The target was a DUF3127 domain-containing protein from Bacteroidales.

Target sequence: MEITGIIKKIYPLQEGTSKSTGNKWKSMEFLLETEDRYPQSACLQLMNDNCTRFEIKEGDKVKVQFDLKAREWDNKAYNTLNAWKVDKVQ

Starting nanobody sequence: QVQLVEYGGGSVQAGGYLRLSCVASGSLLSMYIVGWYRQAPGKERELVASIDRAGSTNYADSVKGRFTISRDNAKNTVYLQMNSLKPEDTAVYYCAAPYIGVPDAEYWGQGTQVTVSS

Backbone model:
């Protein structure tokens, strides 16, 4: 899936260790806002090596390719947008 | 790294009140849901209340009408207002949140003791 917009905010790097696998993980989230007549916003997540692979800054216009993922917690389901490619657009 | 820290535990008499705070050392916006859990001696840990990023709440039946969960995103804090406390509310209270984007990733506080004497 794909979305294009302006990076409004980049949140600090998060890290931890998976309980089930013991694998360390890194995650960096950023808020993207579309430049449509009716702007939409999305929180996109970069995982592990992707946190350093794409050099992004607040104010950048980017095209993001992402997967939808869901996780259940306390009998509710939550969607995340896992970005796997970020291209700067001008 | 995100850490959750609980504040506000203590001892009170039955009918009293306490306000617990769960302070996150990271952005609370990336935590889609935060919950308060409790574990009494000899019992399993149970969900007390939860609040999602949109402000939607869920409560255990045993605390409905007495406890109120709320969040302040600017302070990275989730509160549990506990009114009309009963001896059966005595437990260690934990705040916890999954890191939704990573399977089996979750954060737990160290817990705060709440003791309600009759």
């Amino acid at each position: 899936m794909e979305i294009t917009g302006i990076i409004k905010k980049i949140y600090p790097l998060q890290e931890g260790t998976s309980k089930s696998t013991g694998n360390k993980w890194k995650s960096m989230e950023f808020l993207l806002e579309t430049e449509d007549r009716y702007p939409q916003s999305a929180c996109l997540q970069l995982m592990n090596d992707n946190c350093t692979r794409f050099e992004i800054k607040e104010g950048d216009k980017v095209k993001v390719q992402f997967d939808l993922k869901a996780r259940e917690w306390d009998n509710k389901a939550y969607n995340t947008l896992n970005a796997w490619k970020v291209d700067k657009v001008q | 790294q995100v850490q959750l820290v609980e504040y506000g535990g203590g001892s009170v008499q039955a009918g009293g009140y306490l306000r617990l705070s769960c302070v996150a050392s990271g952005s609370l916006l990336s935590m889609y849901i935060v919950g308060w859990y409790r574990q009494a001696p000899g019992k399993e840990r149970e969900l007390v209340a939860s609040i999602d990023r949109a402000g939607s709440t869920n409560y255990a039946d045993s605390v409905k009408g007495r406890f109120t969960i709320s969040r302040d995103n600017a302070k990275n804090t989730v509160y549990l207002q506990m009114n009309s406390l009963k001896p059966e509310d005595t437990a260690v209270y934990y705040c916890a949140a999954p890191y939704i984007g990573v399977p089996d990733a979750e954060y737990w506080g160290q817990g705060t003791q709440v003791t309600v004497s009759s």

All structures and binding outcomes described here were predicted by computation, and none was measured.

The first candidate, carrying E106D, was expected to bind less avidly than the starting nanobody, which served as the reference until a candidate improved on it. In the binder's CDR3 loop, Glu106 had rested against the target's Trp73. Aspartate kept the charge on a shorter side chain, but the complex could no longer be modelled with confidence, so lost reach was only a possible cause.

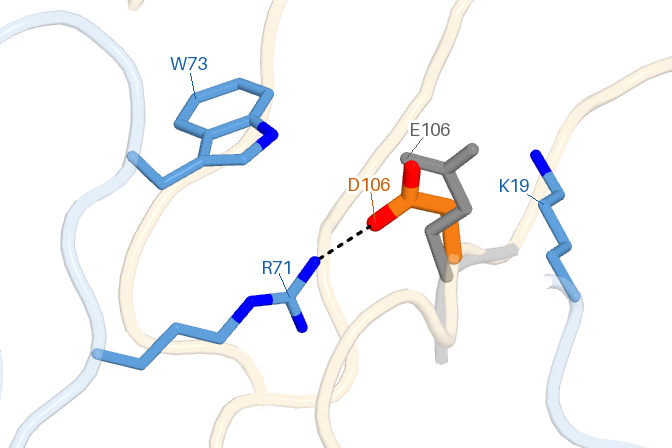
E106D is shown with target Lys19, Arg71 and Trp73, with the old side chain in gray, the new one in orange and target residues in blue. The close-ups each come from a single predicted structure, whose polar contacts are dashed; the text follows the consensus of the predictions, so the two can differ.

There was reason to expect that E106Y would make binding weaker. An aromatic ring might in principle have stacked on target Trp73, where the glutamate had lain, but no reliable binding mode emerged. Glu106 stayed.

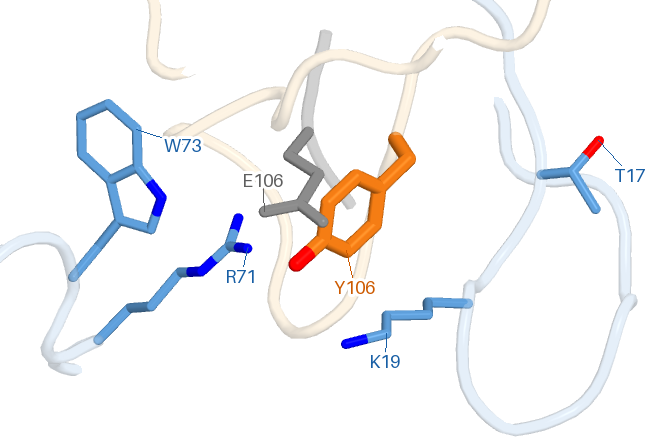
E106Y is shown with target Thr17, Lys19, Arg71 and Trp73.

With Y107F installed, the nanobody was predicted to be a superior binder, and it became the reference. This CDR3 ring lay against target Trp25 with or without its hydroxyl, while binder Ile33 lost its contact with target Trp73. A less polar ring may have suited the tryptophan better, though the contacts did not explain the gain.

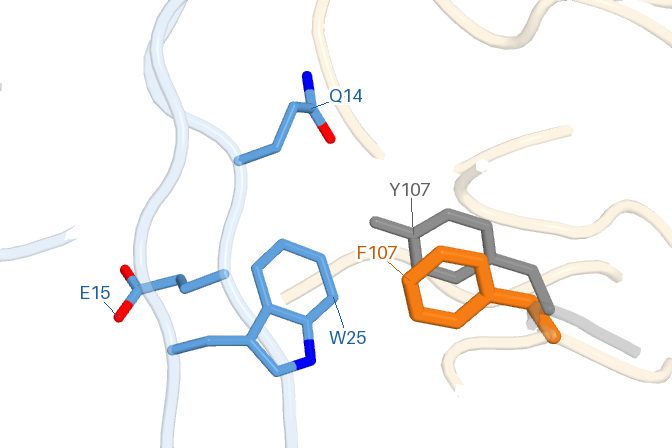
Y107F is shown with target Gln14, Glu15 and Trp25.

A105G was predicted to render the binder less potent than the new reference. Ala105 in CDR3 had touched target Trp25 and hydrogen-bonded through its backbone to target Arg71. The glycine candidate could not be placed reliably, perhaps because losing the methyl group both removed packing surface and loosened the loop.

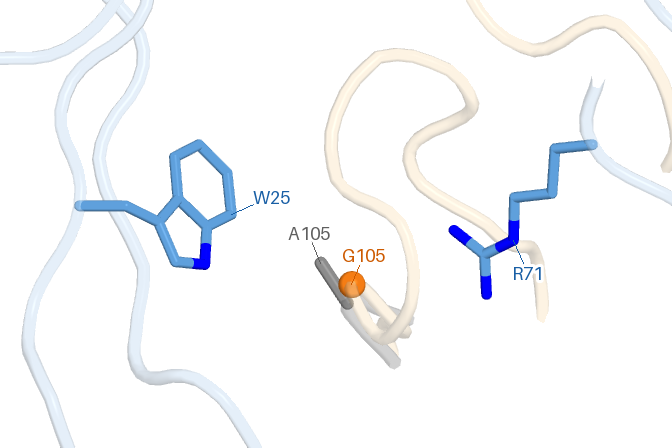
A105G is shown with target Trp25 and Arg71.

The computed effect of I100W/D104Y on binding was strongly detrimental. In CDR3, Ile100 had packed against target Arg71 and Tyr78, and Asp104 had touched and hydrogen-bonded to target Ser20. With two large aromatics in their place, the complex became uncertain. Crowding was plausible, but neither edit could be blamed alone.

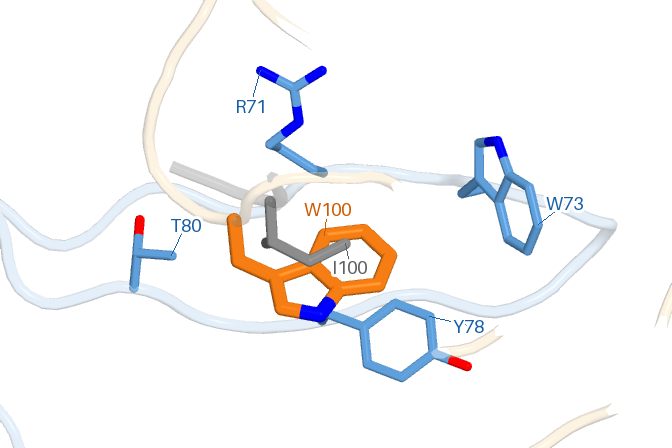
I100W is shown with target Arg71, Trp73, Tyr78 and Thr80.

The binder with R53N was expected to bind about as avidly as the reference, which was kept. Arg53 in CDR2 had formed a salt bridge with target Glu29, whereas asparagine found no lasting partner. Elsewhere, binder Ile100 lost contact with target Arg71, and the backbone of binder Gly101 gained a hydrogen bond to target Gln45. These changes may have roughly cancelled.

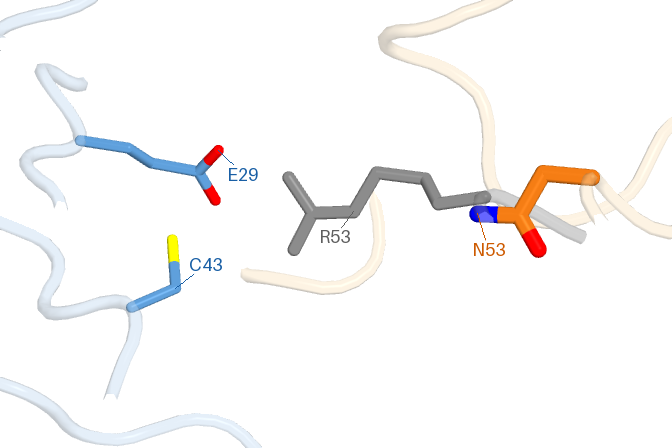
R53N is shown with target Glu29 and Cys43.

There was reason to expect much weaker binding from G101Y. Gly101 in CDR3 had only grazed target Gln45, Met47, Thr80 and Asn82, and tyrosine left no convincing model of the complex. A glycine with little contact can still matter: this one may have occupied a tight space or allowed a turn that other residues resist.

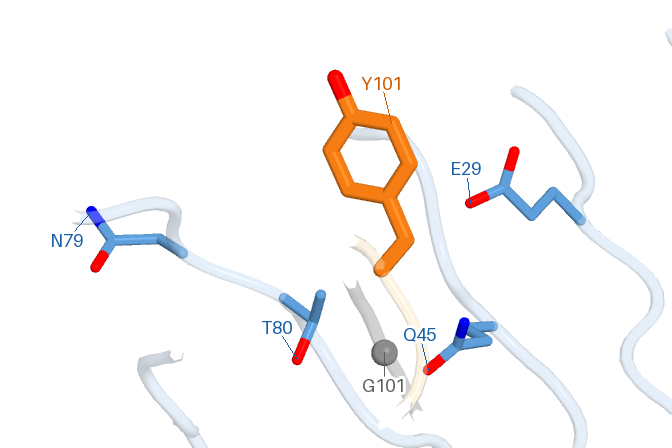
G101Y is shown with target Glu29, Gln45, Asn79 and Thr80.

With Y32N installed, the nanobody was predicted to be a roughly equivalent binder, and the edit was not retained. Tyr32 in CDR1 had leaned on target Tyr78, while asparagine made no consistent contact. That pairing of rings apparently contributed little at this stage.

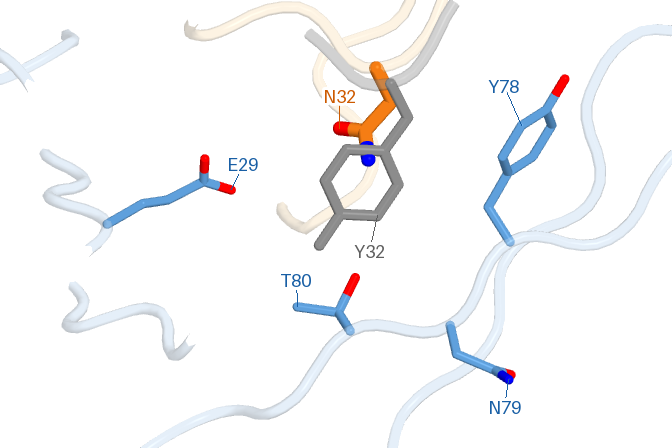
Y32N is shown with target Glu29, Tyr78, Asn79 and Thr80.

S30G left the binder about as potent as the reference in the predictions, and was also set aside. Ser30 in CDR1 had merely brushed target Gln14 and Glu29, and glycine held no stable contact, so there was probably little to lose.

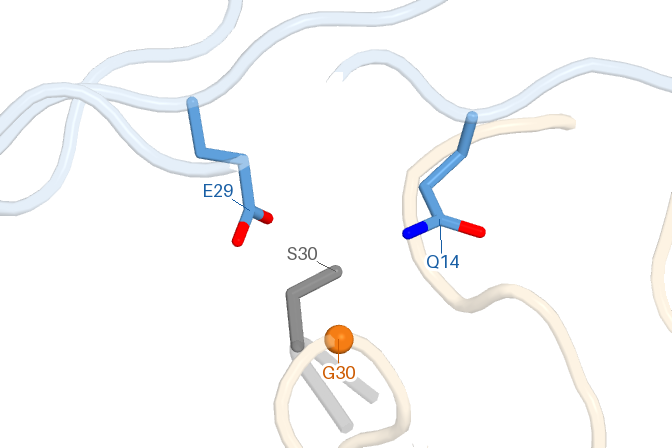
S30G is shown with target Gln14 and Glu29.

The modelled effect of I100P on binding was severely detrimental. The isoleucine's packing against target Arg71 and Tyr78 gave way to a complex too uncertain to interpret. Proline restricts the backbone and lacks an amide hydrogen, so it may have distorted CDR3 as well as removing a branched hydrophobic side chain.

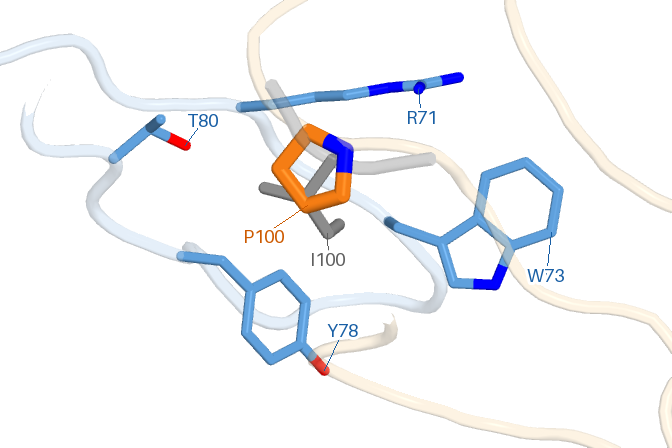
I100P is shown with target Arg71, Trp73, Tyr78 and Thr80.

The candidate with I33N was expected to bind far more avidly than the reference, and replaced it, carrying Y107F along. Ile33 in CDR1 had lain against target Tyr78, whereas Asn33 lay against target Trp73. Nearby, binder Met31 gained packing against target Tyr11, Gln14 and Glu29. In exchange, binder Tyr32 left target Tyr78, and Tyr37 in the nanobody framework lost its hydrogen bonds to target Trp73 and Asp74. The benefit may therefore have come from a smaller, polar residue letting CDR1 settle differently on the target.

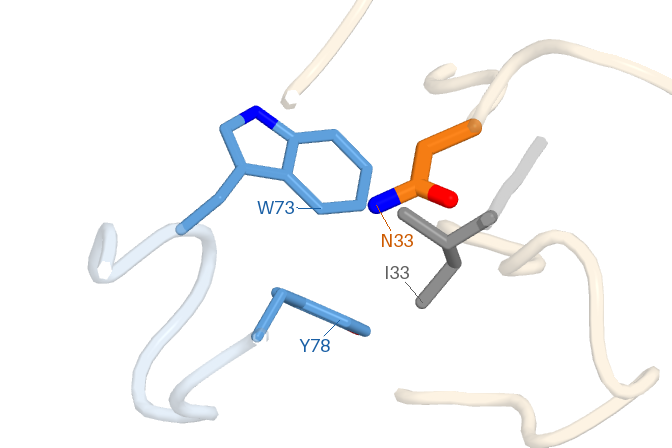
I33N is shown with target Trp73 and Tyr78.

There was reason to expect that Y99I would make binding far weaker. Tyr99 in CDR3 had nestled against target Gln14, Trp25 and Ser27, with hydrogen bonds to target Ser27 and Glu29 and a backbone bond to target Arg71. Isoleucine gave no trustworthy complex, probably because it offered neither a broad ring nor a polar tip for this mixed surface.

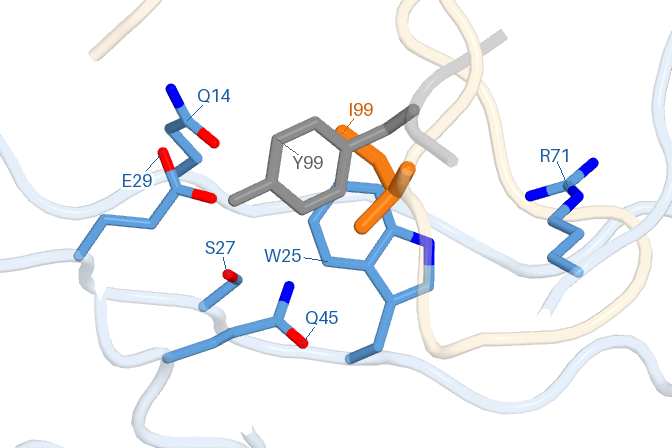
Y99I is shown with target Gln14, Trp25, Ser27, Glu29, Gln45 and Arg71.

With M31G/S56R installed, the nanobody was predicted to be a greatly inferior binder. In CDR1, glycine gave up the packing of Met31 against target Tyr11, Gln14 and Glu29. In CDR2, Ser56 had hydrogen-bonded to target Lys76, whereas arginine only lay against it, bringing like charges together. Either edit, or both, could have caused the decline.

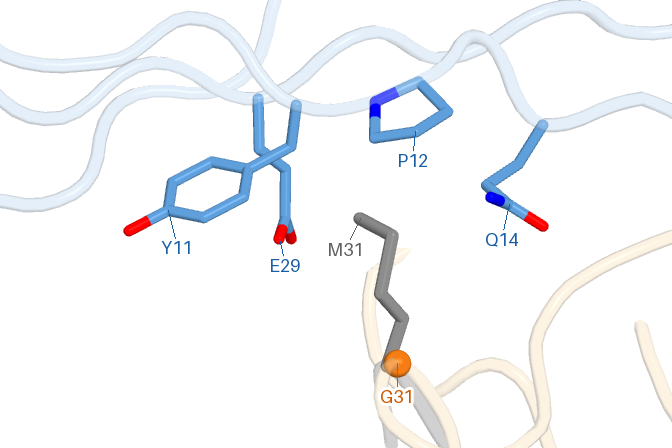
M31G is shown with target Tyr11, Pro12, Gln14 and Glu29.

R53D was predicted to render the binder far less potent than the reference. It reversed the charge of the residue that had formed a salt bridge with target Glu29, and no dependable binding mode remained. Since neutral asparagine had been tolerated in an earlier reference, repulsion between the acids was a likelier cause than loss of the bridge alone.

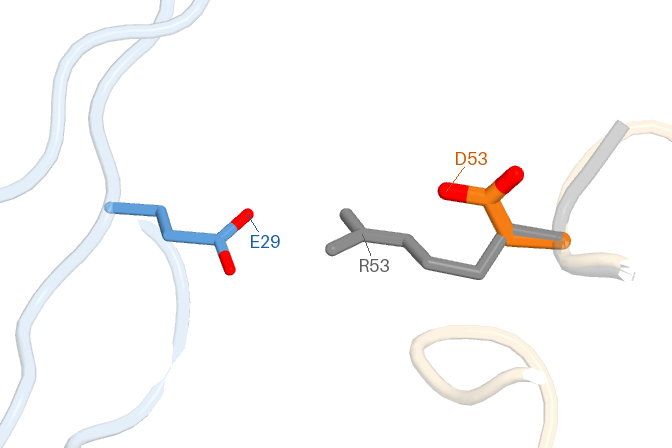
R53D is shown with target Glu29, with the candidate laid onto the earlier design's pose.

The computed effect of P98I/E106D on binding was favorable, and both CDR3 edits joined I33N and Y107F in the reference. Ile98 packed against target Trp73, as proline had. Glu106 by then had no stable contact, whereas Asp106 formed a salt bridge with target Lys19. Binder Tyr37 also regained its hydrogen bond to target Trp73, and binder Asp52 gained a salt bridge with target Lys76. E106D alone had been unfavorable in the starting nanobody, so its effect may have depended on its surroundings, but the credit could not be divided between the two edits.

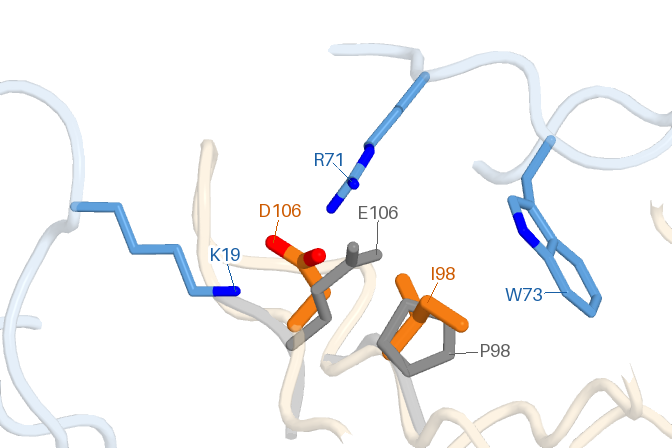
P98I/E106D is shown with target Lys19, Arg71 and Trp73.

The binder with Y32H was expected to bind less avidly than this reference. Tyr32 had come to rest against target Gln14 and hydrogen-bond to it, and the smaller histidine scarcely reached that residue. The earlier tolerance of Y32N had come when the tyrosine had a different partner, suggesting that a position can gain importance as its neighbors change.

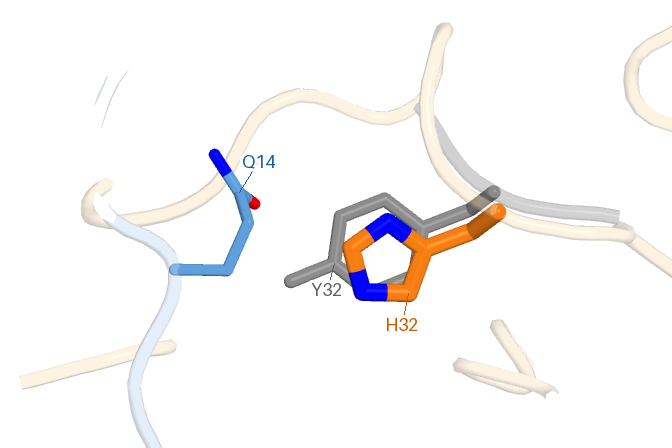
Y32H is shown with target Gln14.

There was reason to expect weaker binding from S27Y. The binder's Ser27, in CDR1, had hydrogen-bonded to target Gln14. Tyrosine packed against that glutamine instead, and binder Tyr37 lost its bond to target Trp73. The added surface apparently did not repay the lost polar contacts.

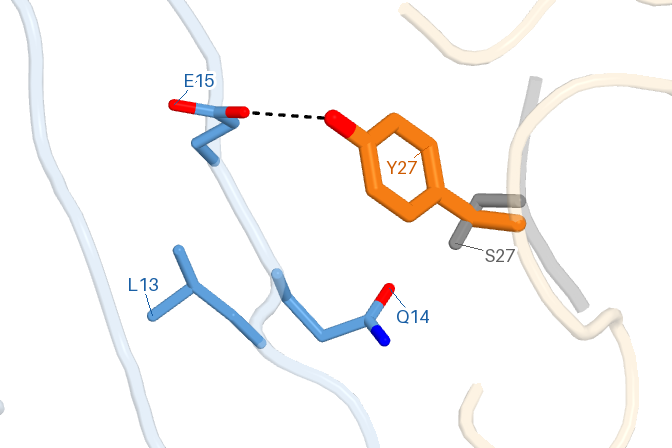
S27Y is shown with target Leu13, Gln14 and Glu15.

With Y99W installed, the nanobody was modelled as an inferior binder. Tryptophan preserved the packing against target Gln14, Trp25, Ser27 and Glu29, along with the hydrogen bond to target Ser27. It gained a bond to target Gln45 but lost the one to target Glu29 and the backbone bond to target Arg71. Keeping an aromatic ring may explain why the setback was milder than with isoleucine, while tyrosine seemed to fit the polar partners best.

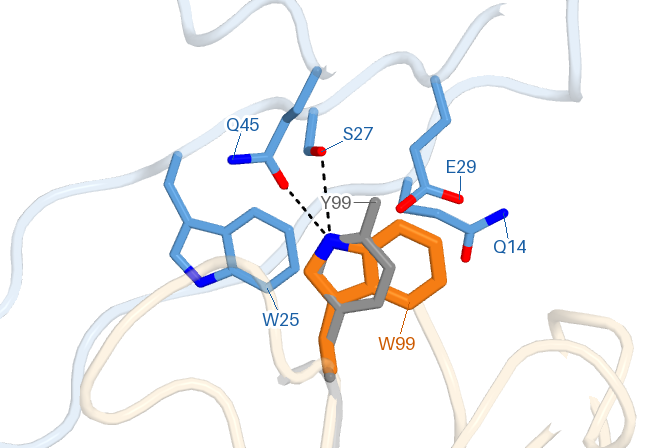
Y99W is shown with target Gln14, Trp25, Ser27, Glu29 and Gln45.

S50Y was predicted to render the binder much less potent than the reference. Ser50 in CDR2 had touched target Trp73 and hydrogen-bonded to target Asp74, whereas tyrosine lay against both without that bond. Binder Asn58 also lost its packing and hydrogen bond with target Asp74, and binder Tyr37 lost its bond to target Trp73. The bulky ring probably disrupted a close-fitting polar network.

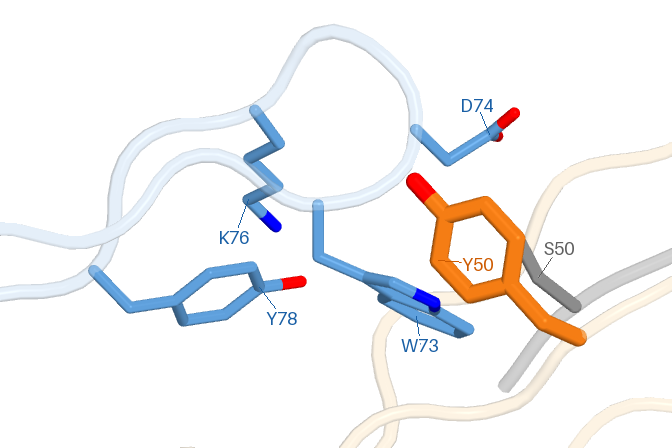
S50Y is shown with target Trp73, Asp74, Lys76 and Tyr78.

The best design overall carried I33N/P98I/E106D/Y107F. It was predicted to bind far better than the starting nanobody, and its interface was modelled with confidence.

Final sequence: QVQLVEYGGGSVQAGGYLRLSCVASGSLLSMYNVGWYRQAPGKERELVASIDRAGSTNYADSVKGRFTISRDNAKNTVYLQMNSLKPEDTAVYYCAAIYIGVPDADFWGQGTQVTVSS

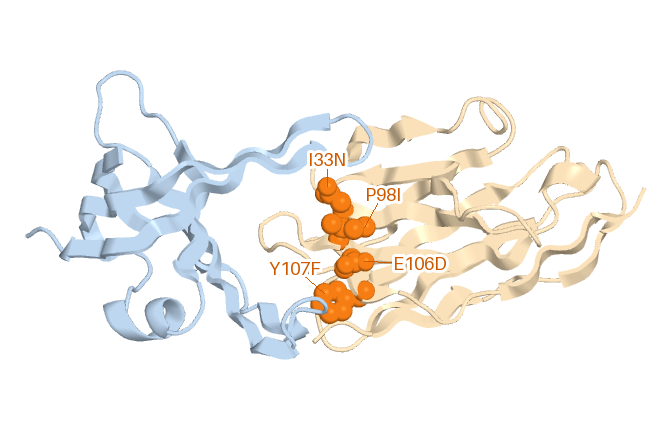
The whole final complex is shown with the target in pale blue, the binder in pale orange and the side chains that differ from the start as orange spheres.

Against this target, the predictions favored a CDR3 that covered the exposed strand residues Trp25, Arg71, Trp73 and Tyr78. On the binder, this meant tyrosine at 99 for both packing and hydrogen bonding, isoleucine at 100, glycine at 101, and Val102, Ala105 and Phe107 against target Trp25. Binder Ile98 and Asp106 were favored as a pair, the first against target Trp73 and the second opposite target Lys19.

In the binder's CDR1, they favored asparagine at 33, with Ser27, Met31 and Tyr32 gathered around target Gln14. In CDR2, the preferred design presented small polar or acidic side chains at 50, 52, 56 and 58 to target Asp74 and Lys76, and arginine at 53 to target Glu29, although asparagine was tolerated there. The predictions argued against an acid at binder position 53, bulky rings at 27, 50 or 101, proline at 100, glycine at 105, and replacing Tyr99 even with the aromatic tryptophan.